# Side-chain changes in a nanobody against an S4 domain protein

The target was an RNA-binding S4 domain-containing protein from Paraburkholderia.

Target sequence: MPNLDFTLTGDYVELHNLLKITGLADSGGSAKMMVADGAVTVDGRVETRKTCKIRAGQVVLLGDTRIAVHEA

Starting nanobody sequence: QVQLQESGGGLVQPGGSLRLSCAASGFTVSDSFMNWVRQAPGEGREWVSSILPGDGRTYYADSVKGRFTIARDNVKNTLYLLMDSLKSDDTAVYYCARLDLRRSVGGRASKSWGQGTQVTVSS

All structures and outcomes were computed, not measured, with each effect judged by comparing predicted interfaces.

## Round 1: L99->I

Binder residue L99 (numbered sequentially along the chain) sat in CDR3 and rested against target L24. With isoleucine in its place, predicted affinity was essentially unchanged, and the starting sequence remained the working design.

I99 also lay against target L24. In this setting, the two equally sized hydrophobic side chains seemed interchangeable.

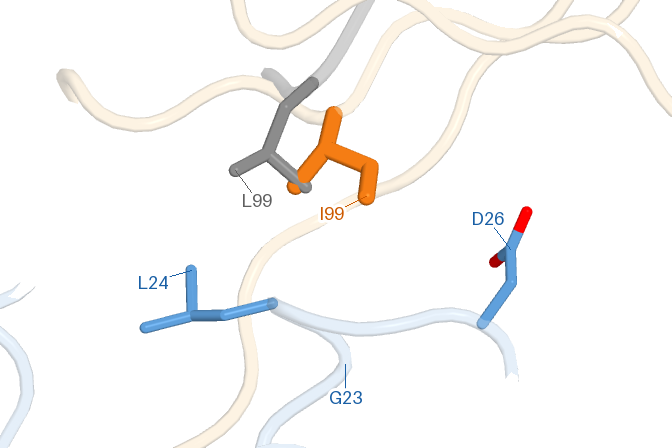
L99->I near target G23, L24 and D26, with the old side chain in gray, the new one in orange and target residues in blue. Each close-up shows one of several predicted models, with close polar atoms joined by dashes; a bond that most other predictions lack is treated as absent in the text.

## Round 2: L101->P

Proline replaced the binder's L101, a CDR3 residue that touched target P2, L4 and T65. Computed binding went up sharply, and the variant became the working design.

P101 kept the same partners, but other contacts shifted. Binder F33 left target M34 and gained L24 and T65, while binder L52 picked up M34. A more compact residue at 101 may have let the surrounding surfaces settle together better.

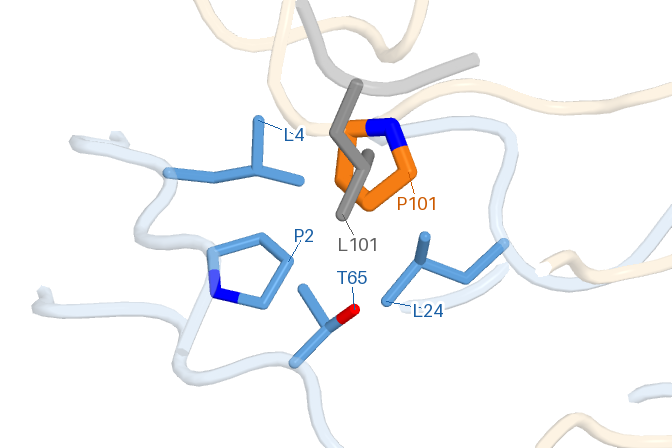
L101->P with target P2, L4, L24 and T65.

## Round 3: Y59->H

In the binder's CDR2, Y59 lay against target M33, M34 and D37 and hydrogen-bonded to D37. On changing it to histidine, predicted affinity fell steeply, so tyrosine stayed.

H59 kept the hydrogen bond but lost target M33, and binder R57 lost its salt bridge to D37. New contacts elsewhere, with target A25, G29 and the G38 backbone, did not compensate. The larger tyrosine probably both covered the methionines and helped align the charge pair.

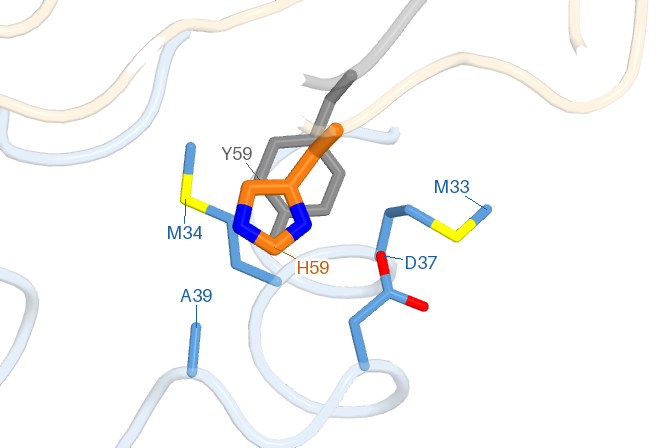
Y59->H beside target M33, M34, D37 and A39.

## Round 4: R57->S

The binder's R57, in CDR2, formed a salt bridge with target D37, hydrogen-bonded to its backbone and touched A39. With serine there, computed binding went down a long way, and the change was dropped.

The variant could not be placed reliably on the target, so its contacts were unknown. A short, neutral serine presumably could not replace arginine's reach or charge.

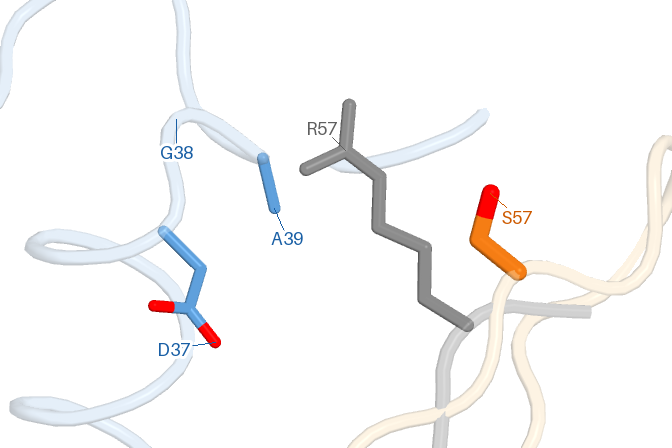
R57->S with target D37, G38 and A39.

## Round 5: S50->L

S50, in the binder's CDR2, only grazed target M34. When it became leucine, predicted affinity fell, and the working design kept serine.

L50 made fuller contact with target M34, but binder L52 lost its own contact with that methionine. The bulky leucine may have displaced a neighbor that was already doing the job.

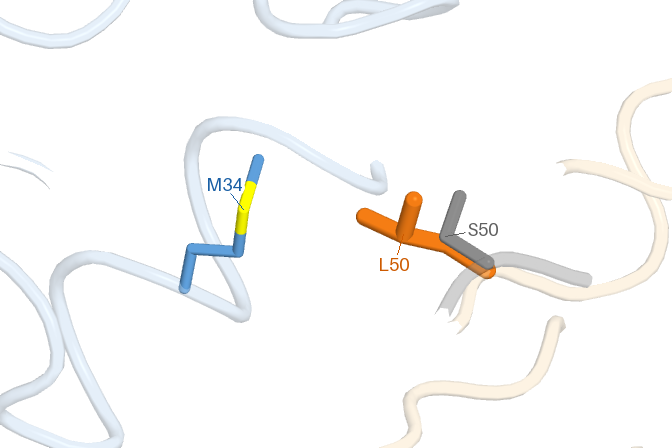
S50->L next to target M34.

## Round 6: R57->H

Histidine was tried in place of binder R57, the CDR2 partner of target D37 and A39. Predicted affinity fell by a wide margin, and arginine was retained.

H57 made only glancing contact with target D37. Histidine is shorter than arginine and mostly uncharged at neutral pH, which likely explained the missing salt bridge and backbone hydrogen bond.

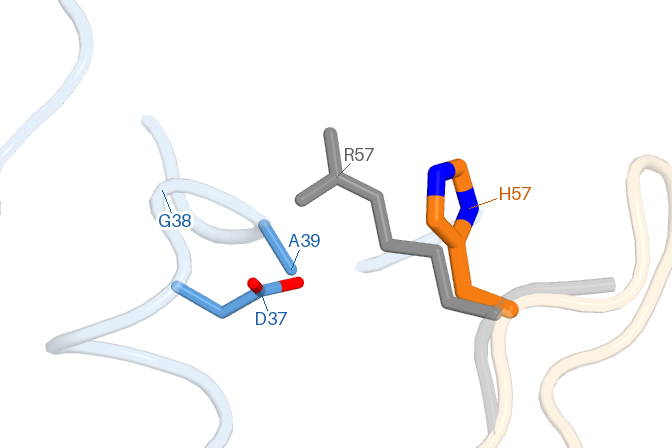
R57->H near target D37, G38 and A39.

## Round 7: S50->T

Binder S50, at the fringe of target M34, was changed to threonine. Computed binding held about level, and the change was not carried forward.

T50 rested against target M34 without costing binder L52 its contact. One extra methyl group apparently fitted where leucine had been too large, though the added contact brought no clear benefit.

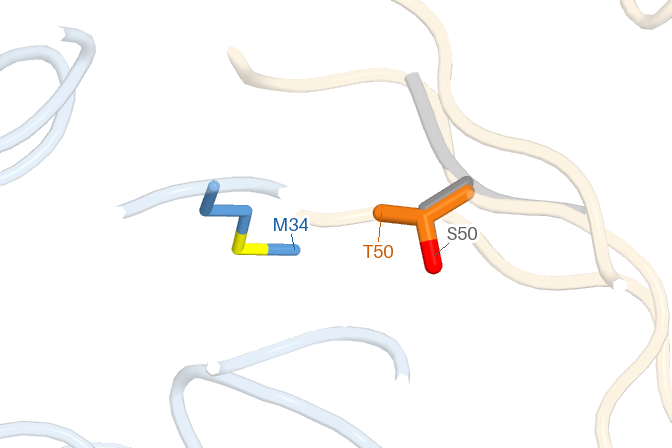
S50->T alongside target M34.

## Round 8: F33->L

The ring of F33, in the binder's CDR1, nestled against target L24, L62 and T65. Replacing it with leucine sent computed binding down, so phenylalanine stayed.

L33 merely brushed target L24 and L62 and no longer reached T65. Although still hydrophobic, it probably lacked the size and broad face needed to cover this patch.

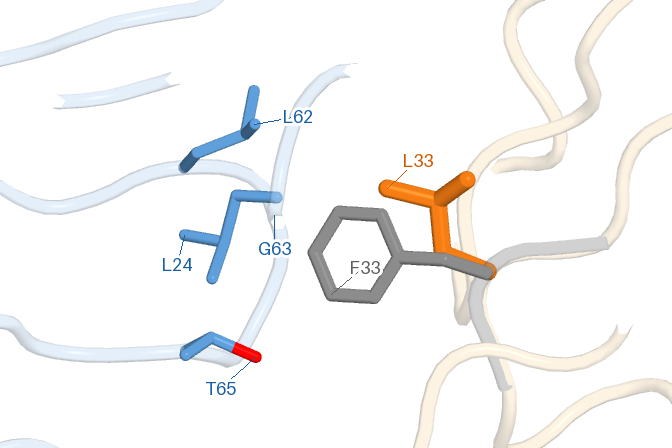
F33->L among target L24, L62, G63 and T65.

## Round 9: G107->T

Threonine replaced G107, a binder CDR3 residue in faint contact with target L4, D5 and T22. Predicted affinity fell, and glycine was kept.

T107 leaned on target F6 instead. That contact did not explain the decline, but a branched side chain may have strained a loop shape that glycine adopted easily.

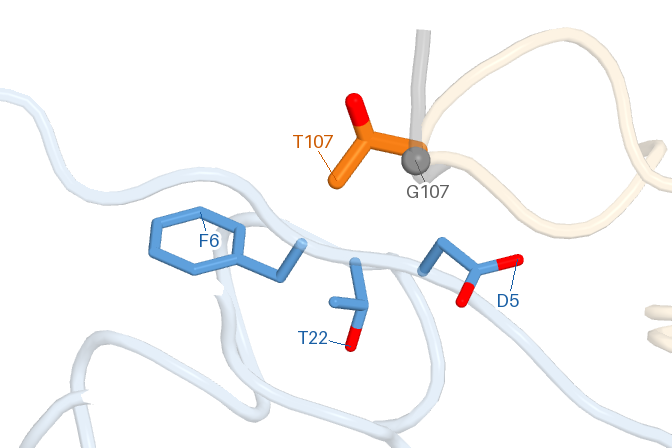
G107->T with target D5, F6 and T22.

## Round 10: R102->H

In the binder's CDR3, R102 touched target P2. Exchanging it for histidine left predicted affinity about where it was, and the working design stood.

H102 touched target P2 as well, suggesting that this contact needed neither arginine's length nor its charge.

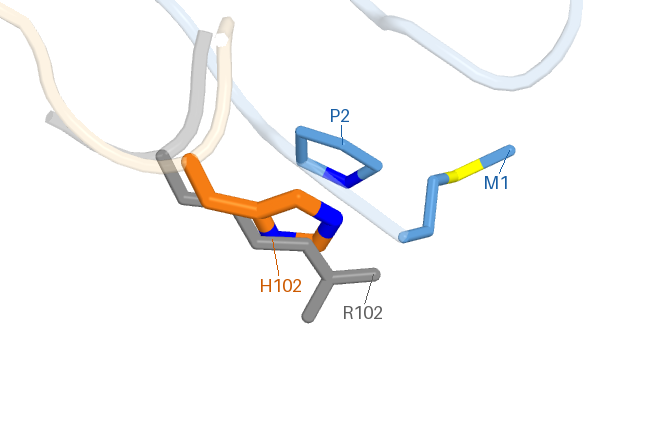
R102->H beside target M1 and P2.

## Round 11: P101->V

Binder P101, which met target P2, L4 and T65 from CDR3, was changed to valine. Predicted affinity rose, and V101 entered the working design.

V101 had the same partners, while binder R102 lost contact with target P2, so the contacts alone did not account for the gain. Valine and proline are both more compact than the original leucine, and valine may have offered that fit with less backbone constraint.

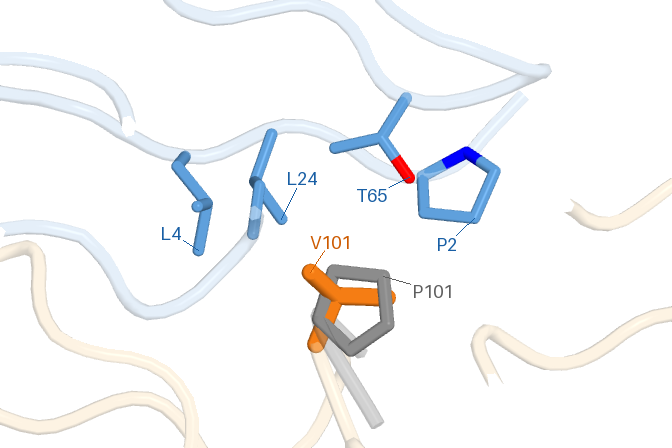
P101->V with target P2, L4, L24 and T65.

## Round 12: K111->Y

K111, in the binder's CDR3, formed a salt bridge with target D26. With tyrosine substituted, computed binding went down heavily, and lysine remained.

The prediction gave no dependable arrangement for the complex. Losing the positive charge opposite target D26 was a plausible cause, although the ring's bulk could also have contributed.

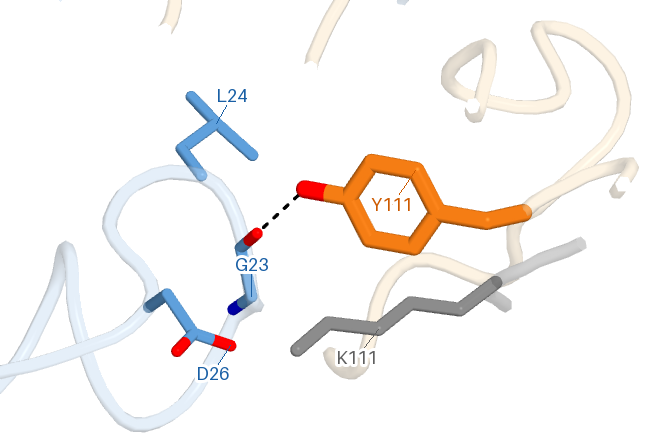
K111->Y near target G23, L24 and D26.

## Round 13: R57->I

Isoleucine took the place of binder R57, which engaged the side chain and backbone of target D37 and lay against A39. Predicted affinity fell greatly, and the change was set aside.

No trustworthy binding geometry emerged. Serine, histidine and isoleucine differ widely, but all lack a long, positively charged side chain, which was probably what target D37 called for.

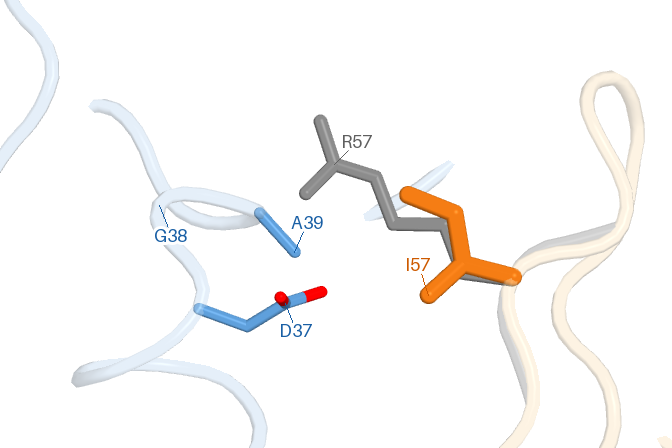
R57->I, with the variant laid onto the working design's pose, near target D37, G38 and A39.

## Round 14: L99->I

Isoleucine was tried again at binder position 99, now in a design carrying V101, where L99 contacted target G23 and L24. Computed binding went up, and I99 was adopted.

I99 only skimmed those two residues, and binder N35 lost a contact with target D26, so the contacts offered no clear explanation. The same change had been neutral alongside L101, suggesting that its effect depended on how position 101 shaped CDR3.

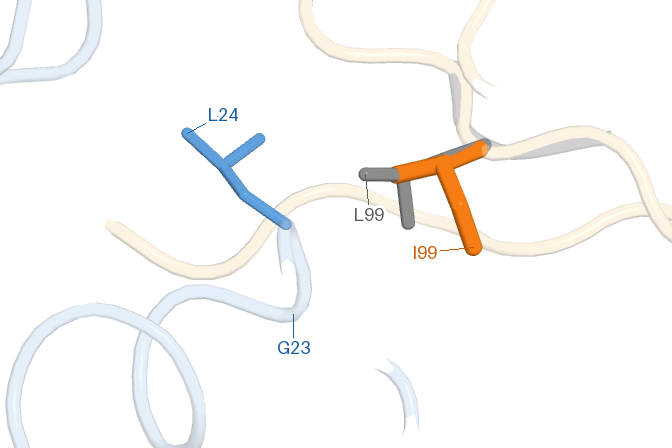
L99->I beside target G23 and L24.

## Round 15: F33->D

Binder F33, the CDR1 residue covering target L24, L62 and T65, became aspartate. The fall in predicted affinity was large, and phenylalanine was retained.

D33 found no consistent partner, and the nanobody sat differently on the target. Burying a charge against a mostly nonpolar patch is costly, which may be why aspartate fared worse than leucine had.

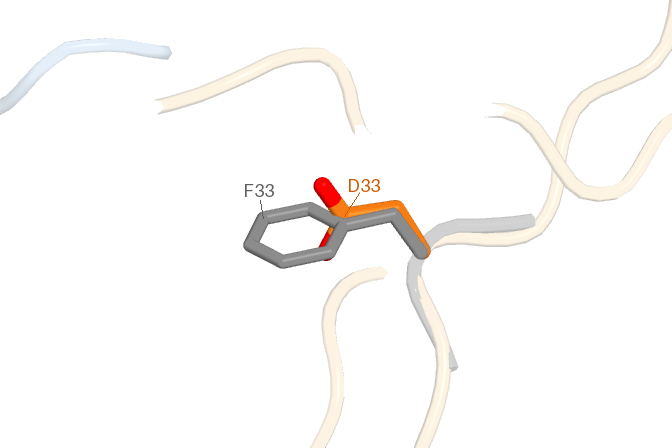
F33->D, with the old binder laid onto the new pose and no target residue close enough to be drawn.

## Round 16: R102->S

By this point, R102 in the binder's CDR3 had no persistent contact with the target. Changing it to serine made little difference to computed binding, and arginine stayed.

S102 likewise had no regular partner. Together with the histidine result, this suggested that the side chain contributed little to the interface.

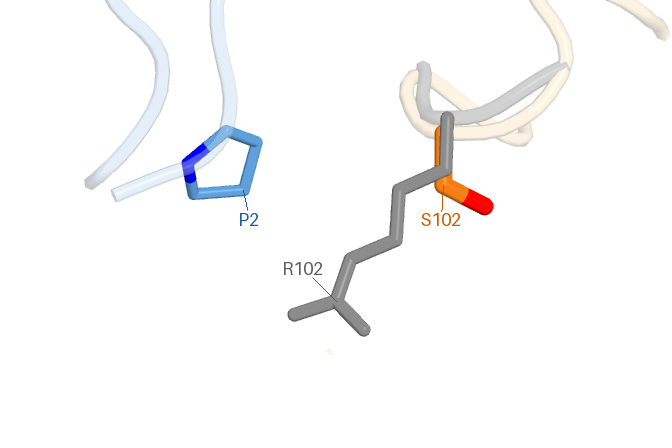
R102->S near target P2.

## The resulting design

The best design carried L99->I/L101->V, with valine reached by way of proline. Its predicted affinity had risen far above that of the start, and its interface was modelled with confidence.

Final nanobody sequence: QVQLQESGGGLVQPGGSLRLSCAASGFTVSDSFMNWVRQAPGEGREWVSSILPGDGRTYYADSVKGRFTIARDNVKNTLYLLMDSLKSDDTAVYYCARIDVRRSVGGRASKSWGQGTQVTVSS

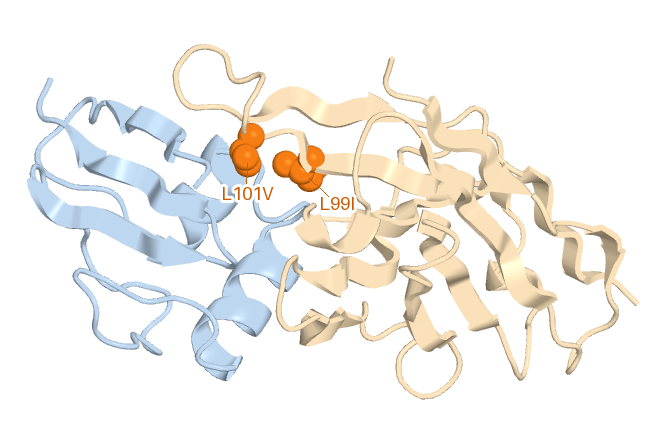
The whole final complex, with the target in pale blue, the binder in pale orange and the side chains of L99->I/L101->V as orange spheres.

## What the predictions favored

The predictions favored long, positive binder side chains opposite the target's aspartates: R57 for D37 and K111 for D26. They also favored large aromatic residues, with binder F33 over target L24, L62 and T65, and binder Y59 across target M33 and M34 while hydrogen-bonding to D37.

In CDR3, compact, nonpolar V101 suited the surface around target P2 and T65, and I99 helped once that valine was present. Binder W47 and L52 added packing around the target's methionines, while binder R108 and A109 hydrogen-bonded to the backbone of target I21 and T22, though none of these four was varied.

The changes to avoid in the binder were removing either salt-bridging charge, shrinking either aromatic residue, placing an acid at 33, and adding bulk such as leucine at 50 or threonine at 107. Position 50 accepted small serine or threonine, and position 102 tolerated both replacements tried.